Side-chain variants of a nanobody against a DUF7352 domain-containing protein

The starting design was a 121-residue nanobody that sat against the strands and neighbouring loops of a DUF7352 domain-containing protein. All structures and binding changes described here were predicted by computation, not observed in experiments.

Target sequence: MKLKIYKYPLTTKDSQVITLPAESTVLSIKNQHEVPVLYAAVNTACEIEGYVNIECRGTGQPLNGKEVAEITETLLFQNGNLALHFFAQKFPQVLRPKEVRN

Starting nanobody: QVQLQESGGGLVQPGGSLRLSCAASGFTFSILLDSWVRQAPGEGREWVSFIEVDSDYIYYADSVKGRFTIARDNVKNTLYLLMDSLKSDDTAVYYCAKVVRVSGTQGDLYWGQGTQVTVSS

This is the structural model for those sequences.
């Protein structure tokens, strides 16, 4: 096991998915120079893909139940004039060897 | 244009069976995940089952193992969920959801409109 913290730039779309090693834990989502960035501890030796679903909503935007989350973060942009709320949930994953990868 | 349409929902008694279908059209990219997600009233969405298309790995939620079966028909480009031994706790809107790779680590998530499954005595 070779754990490292990796970052994954996000968009501000209502829904998106990030691929990362299946053996991973989402740590946080932070504003880095006006870009929302997801940080995760990942096993860099894991070649099996995992997936994180990310929902993004503005303040006052209705919620429709897609906002299932293990991690929630409110990020302020534009010097505090825009608040975006991120909801991240890692897909459940069956871990299997990648010996058949190609 | 990408389109997903679920069908096969309905009202059944406990112990009953249903088969859900998801027809897809308009995809130009390879699908990474092909999945069923459900949402009960007042609850968040729960991943019920998925297939990792390239690896053929299958996931089932613990609450549905042994009762639900996911299957793909590659000829018809259709995803199925066969549901047996239905319980009241299975009452939800069931959505087809597909993940495609866009670039690098970025993917897109497409959702169907959902189909209602109601299990009541």
């Amino acid at each position: 096991m070779k754990l490292k913290i990796y970052k994954y730039p996000l968009t501000t779309k209502d829904s998106q998915v990030i691929t990362l090693p299946a053996e991973s834990t989402v740590l946080s989502i932070k504003n880095q120079h006006e870009v929302p960035v997801l940080y995760a501890a990942v096993n860099t030796a894991c070649e099996i893909e995992g997936y994180v679903n990310i929902e993004c909503r503005g303040t006052g935007q209705p919620l429709n139940g897609k906002e299932v989350a293990e991690i929630t973060e409110t990020l302020l942009f534009q010097n505090g004039n825009l608040a975006l709320h991120f909801f991240a949930q890692k897909f459940p994953q069956v871990l299997r060897p990648k010996e058949v990868r190609n | 244009q990408v389109q997903l349409q679920e069908s096969g929902g309905g009202l059944v008694q406990p112990g009953g069976s249903l088969r859900l279908s998801c027809a897809a059209s308009g995809f130009t990219f390879s699908i990474l995940l092909d999945s069923w997600v459900r949402q009960a009233p007042g609850e968040g969405r729960e991943w019920v089952s998925f297939i990792e298309v390239d690896s053929d790995y299958i996931y089932y939620a613990d609450s549905v193992k042994g009762r639900f079966t996911i299957a793909r028909d590659n000829v018809k480009n259709t995803l199925y969920l066969l549901m047996d031994s239905l319980k009241s706790d299975d009452t939800a809107v069931y959505y087809c959801a597909k993940v495609v790779r866009v670039s690098g680590t970025q993917g897109d998530l497409y959702w169907g409109q959902g189909t209602q499954v109601t299990v009541s005595s």

Numbering runs sequentially along each chain, without an antibody scheme. The binder's CDR3 loop lay along a target strand, with T105 and G107 making backbone hydrogen bonds to target T19 and V17, while binder V99 and L109 rested against that same valine. Binder L32, L33, W47, F50 and Y59 covered a patch formed by target Y51, F91 and P92. Salt bridges joined binder R101 to target E49 and binder D108 to target K13. Each trial was built on and compared with the best design so far, called the baseline.

Trial 1 combined L33F, E52T and V99L, and the prediction was much weaker binding. The original residues had touched target Y51, F91, Q93 and V17, but the variant could not be placed reliably. Larger side chains at 33 and 99 may have crowded the interface, although no single mutation could be blamed.

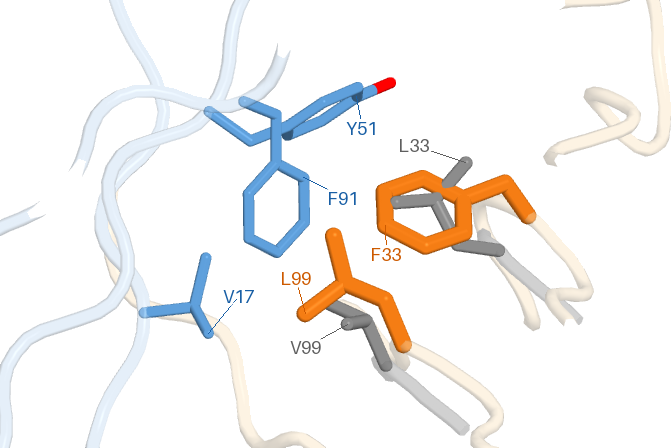
L33F and V99L near target V17, Y51 and F91, with old side chains gray, new ones orange and target residues blue. These views use one predicted model apiece and draw its polar contacts as dashes; some don't hold up in repeat predictions, and the text doesn't count them.

Trial 2, G107I, amounted to a large predicted setback. The glycine had paired with the backbone of target V17, and with isoleucine no dependable pose emerged. A bulky, branched side chain probably fitted poorly where the two backbones came so close.

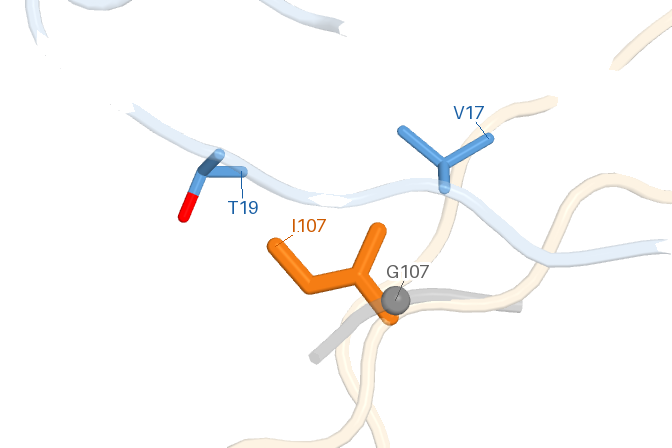
G107I laid onto the baseline pose, beside target V17 and T19.

Once G104P was introduced in trial 3, the modelled interaction strengthened. Glycine had only grazed target T19, whereas proline formed a backbone hydrogen bond to it. Binder R45 also gained a salt bridge with target E55. Proline restricts the backbone and may have steadied CDR3 in a suitable shape. G104P entered the baseline.

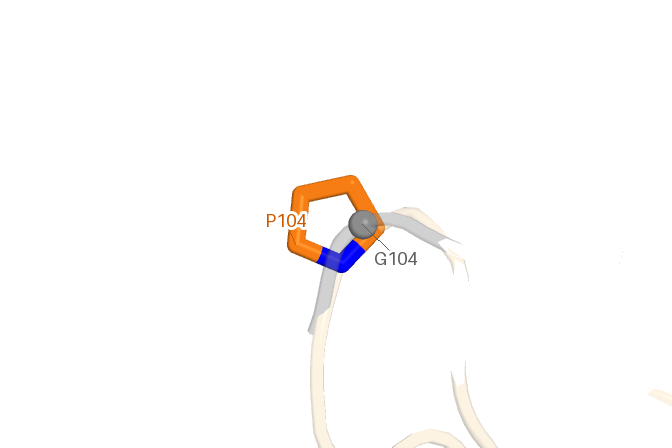
Close-up of G104P in the binder.

Carrying E52F and T105L in trial 4, the binder was predicted to be greatly impaired. Binder E52 had leaned on target Y51, and T105 had paired with target T19. The variant had no reliable placement, and the effects of its two more hydrophobic side chains could not be separated.

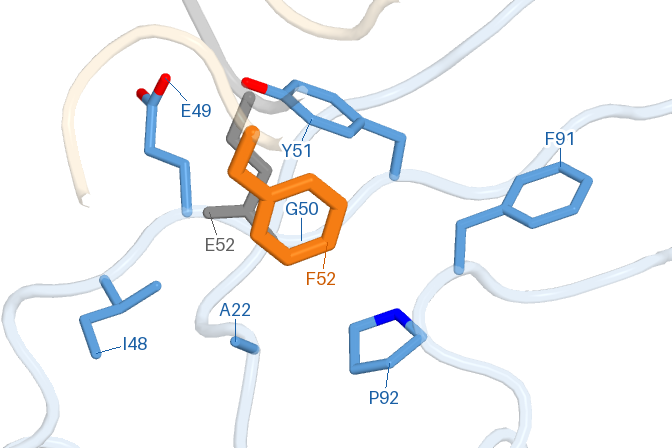
E52F amid target residues including E49, Y51, F91 and P92.

For L33I with D56G in trial 5, the expectation was stronger binding, and both were carried forward. Isoleucine covered target Y51 and F91 as leucine had, while position 56 made no lasting contact in either form. Binder W111 gained a hydrogen bond to target E55, but the R45 salt bridge and P104 hydrogen bond disappeared. These mixed changes did not explain the gain.

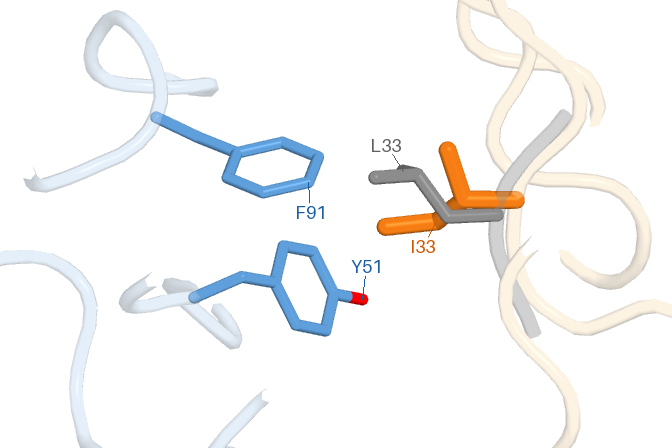
L33I beside target Y51 and F91.

Trial 6 paired Y59T with G107D, and the computed result was a severe setback. Binder Y59 had rested on target P92 and G107 had bonded to target V17, but no trustworthy pose remained. Placing a charge beside the paired backbones may have been costly, though Y59T could have contributed.

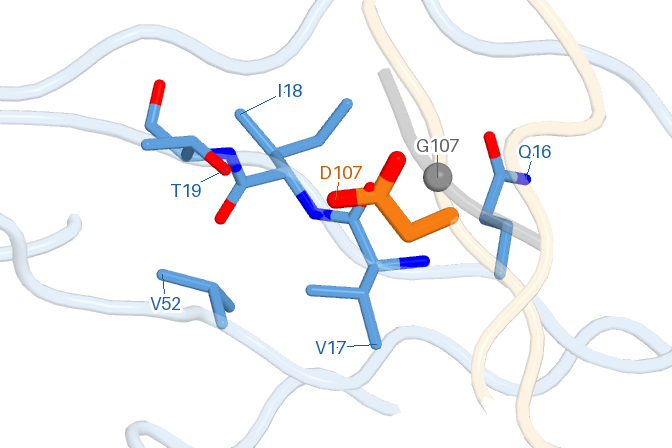
G107D laid onto the baseline pose, near target Q16, V17, I18 and T19.

Once G107S was made alone in trial 7, the predicted interaction weakened sharply. The variant could not be positioned with confidence, leaving the backbone bond to target V17 uncertain. In this baseline, with valine at binder position 99, even a small side chain seemed hard to accommodate.

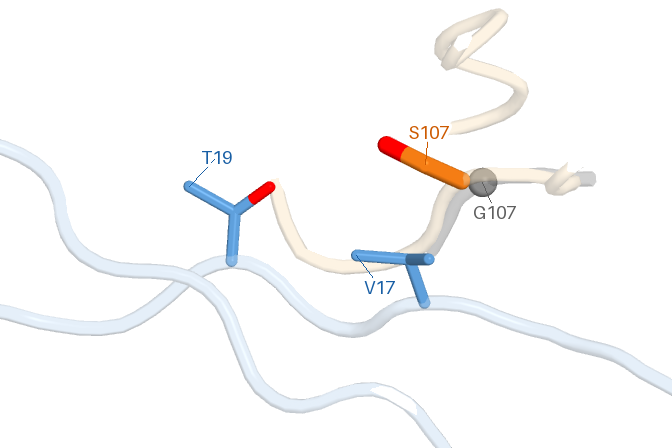
G107S beside target V17 and T19.

With V99A in trial 8, the binder was far poorer than the baseline in modelled binding. Valine had packed against target V17, which alanine scarcely reached. The pose shifted, and binder R45 lost a hydrogen bond to target N53. Removing two methyl groups plausibly left a gap in the packing.

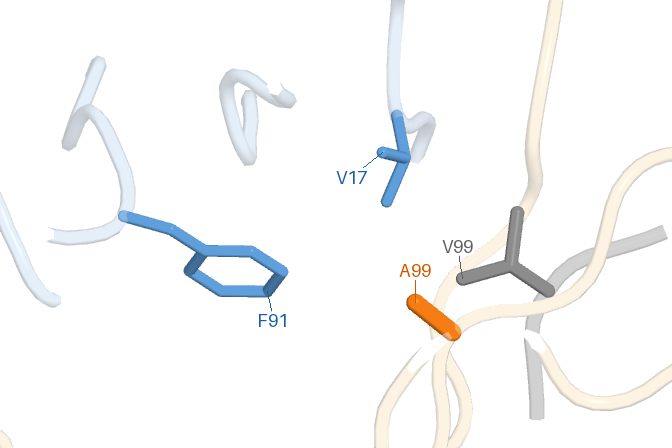
V99A near target V17 and F91.

T105H, in trial 9, was expected to leave binding about the same and was not kept. Histidine preserved the contact with target Y8 and the backbone pairing with target T19, and added a hydrogen bond to the latter's backbone. An extra polar contact can bring little benefit when it replaces bonds to water.

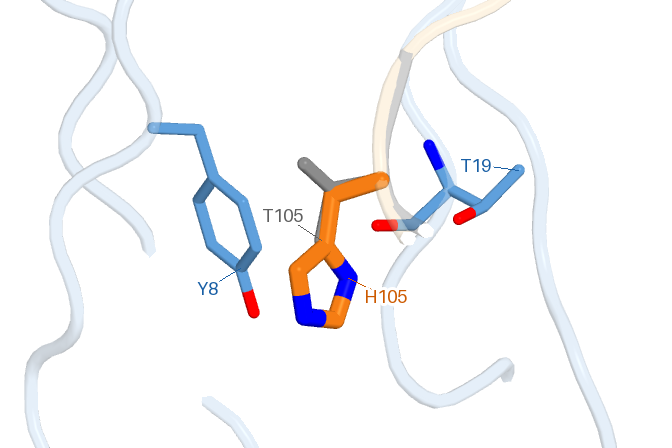
T105H beside target Y8 and T19.

Trial 10, R101N, was a major setback in the prediction. Binder R101 had formed a salt bridge with target E49, which the shorter, neutral asparagine could not reproduce, and no reliable pose was found. The arginine's charge or reach appeared to matter in this baseline.

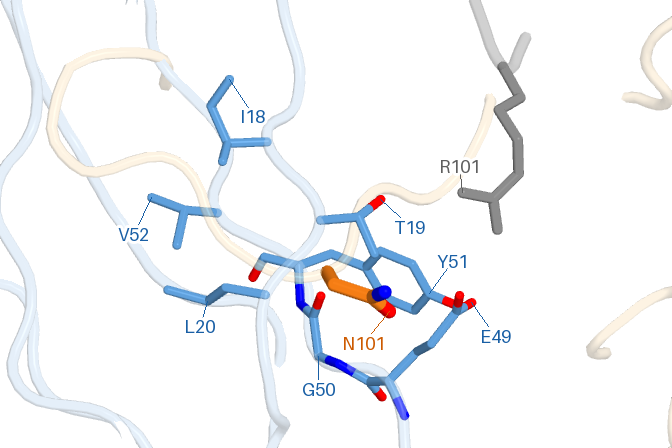
Binder R101N laid onto the baseline pose, near target T19, E49 and Y51.

Once Y57V and R101H were introduced in trial 11, the computed interaction became much weaker. Binder Y57 had touched target V94 and binder R101 had paired with target E49; the new contacts could not be assigned. The result fitted a role for the arginine, but did not isolate it.

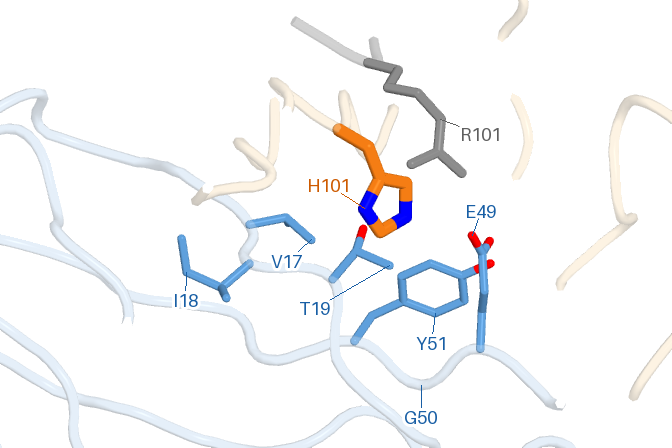
Binder R101H laid onto the baseline pose, near target T19, E49 and Y51.

Carrying P104N in trial 12, the binder was impaired in predicted binding. Proline by now only brushed target T19, while asparagine made a backbone hydrogen bond to it. However, the binder's framework lost contacts with target N53, G65 and V68. Since proline outranked both glycine and asparagine, its rigidity was a likelier asset than that hydrogen bond.

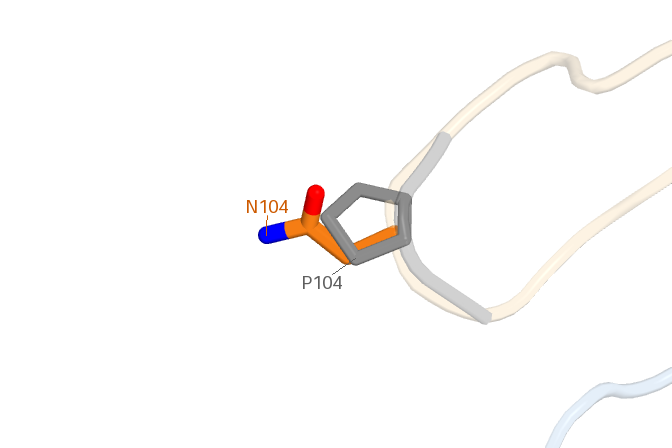
Close-up of P104N in the binder.

Trial 13 joined I33L and L109M, and the forecast was essentially unchanged binding, so the baseline stood. Position 33 still covered target Y51 and F91. Methionine retained leucine's contacts with target S15, Q16 and V17 and also reached N53, without evident advantage.

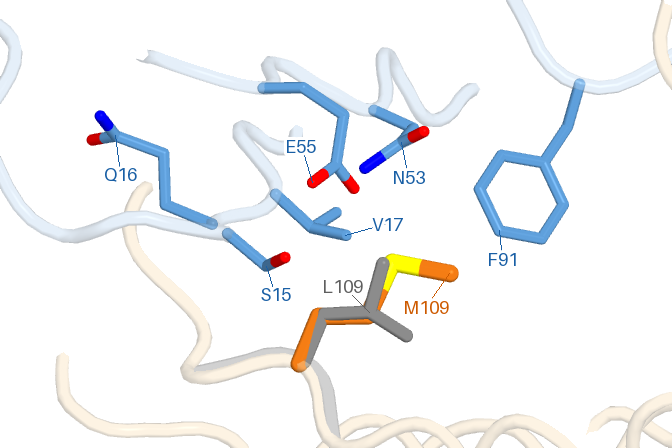
L109M near target S15, Q16, V17 and N53.

Trial 14 combined F29G, V99A and G107S, and the predicted result was an improvement. Position 29 had no persistent target contact before or after. Alanine now packed against target V17 as valine had, and serine kept the backbone bond to it. Binder L109 gained a backbone hydrogen bond with target S15, while binder R101 lost its salt bridge to target E49. All three mutations entered the baseline.

V99A and G107S had each been very unfavorable alone. Because both positions met target V17, one reading is that the smaller alanine made room for serine, which in turn filled the space valine had left. This remained an inference, as F29G was never tested separately.

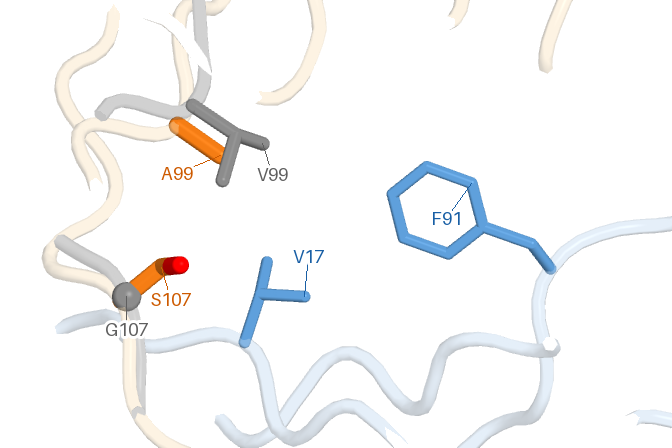
G107S and V99A near target V17 and F91.

Once L109M was made alone in trial 15, the modelled interaction persisted much as before, and leucine was retained. Both residues bonded to the backbone of target S15 and lay against target S15, Q16 and V17. Either hydrophobic side chain seemed adequate.

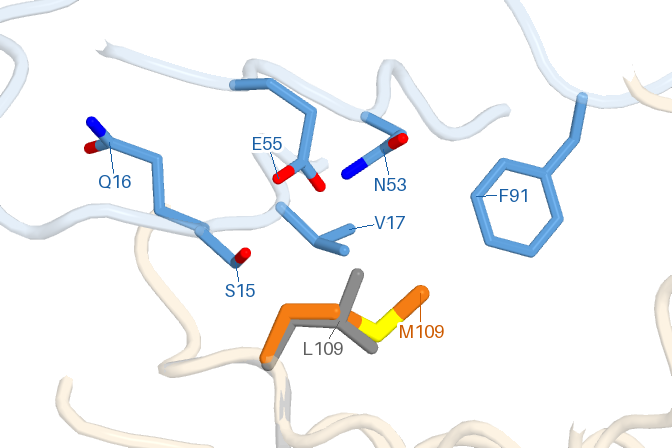
L109M beside target S15, Q16 and V17.

Carrying I33L in trial 16, the binder was about level with the baseline in predicted binding, and isoleucine stayed. Both isomers contacted target Y51 and F91. Their equivalence here cautioned against crediting L33I alone for the gain in trial 5.

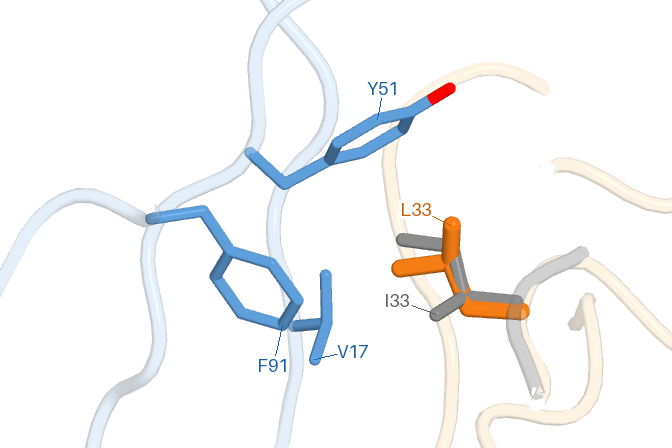
I33L near target V17, Y51 and F91.

For Y59V in trial 17, the expectation was little change in binding, and it was not adopted. Valine touched target P92 and V94 just as tyrosine had, while binder F50 gained contacts with target Y51 and P92. Nonpolar packing apparently sufficed without an aromatic ring.

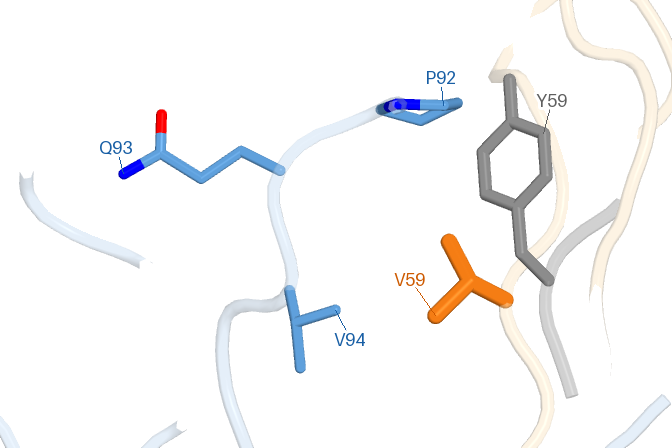
Y59V beside target P92, Q93 and V94.

Trial 18, E52Y with T105W, came out as a large computed setback. Binder E52 had made a hydrogen bond to target Y51 and a salt bridge with target R96, but tyrosine kept only the packing against Y51. Tryptophan preserved the contacts of T105 and added packing on target T19. The lost polar bonds offered a plausible cause, although tryptophan's bulk could not be excluded.

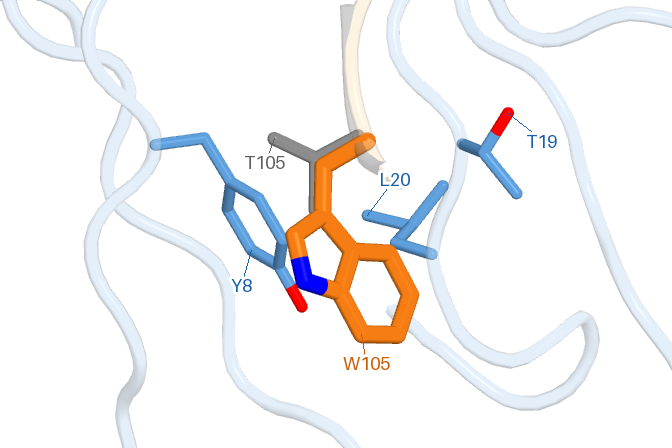
T105W near target Y8, T19 and L20.

Once S55G and S107D were introduced in trial 19, the predicted interaction weakened greatly. Position 55 lost only glancing contacts with target E99 and R101. Aspartate kept the backbone bond to target V17 and pressed against it, but binder T105 lost its hold on target Y8 and T19, and binder L32 left target Y51. The larger, charged residue may have disturbed the strand pairing, though it was not tested alone.

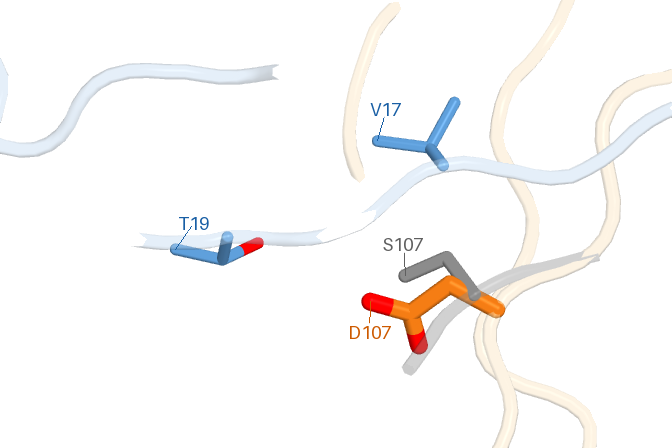
S107D beside target V17 and T19.

The best design overall was that of trial 14, which carried F29G, L33I, D56G, V99A, G104P and G107S. It ranked far above the start in predicted binding, and its interface was modelled with confidence.

Final nanobody: QVQLQESGGGLVQPGGSLRLSCAASGFTGSILIDSWVRQAPGEGREWVSFIEVDSGYIYYADSVKGRFTIARDNVKNTLYLLMDSLKSDDTAVYYCAKAVRVSPTQSDLYWGQGTQVTVSS

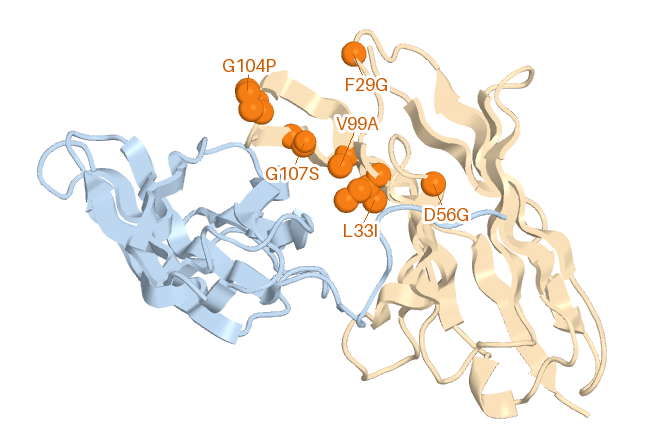
The final complex, with the target pale blue, the binder pale orange and side chains that differ from the start as orange spheres.

Against this target, the predictions favored a CDR3 whose backbone paired with target T19, V17 and S15 through binder positions 105, 107 and 109. Proline was preferred at 104, threonine or histidine served at 105, and leucine or methionine at 109. Binder positions 99 and 107 were best chosen together: valine with glycine or, in the best design and alongside F29G, alanine with serine.

The target surface around Y51, F91 and P92 suited hydrophobic partners, with leucine or isoleucine at binder 33, tyrosine or valine at 59, and the unvaried L32, W47 and F50. Acidic binder residues at 52 and 108 met target R96 and K13. The predictions argued against bulky or charged residues at 107 and against making either V99A or G107S alone. Every variant that replaced binder E52 or R101 also ranked far lower, so both were safer kept, although E52 was never changed alone and the R101 salt bridge was absent from the best design.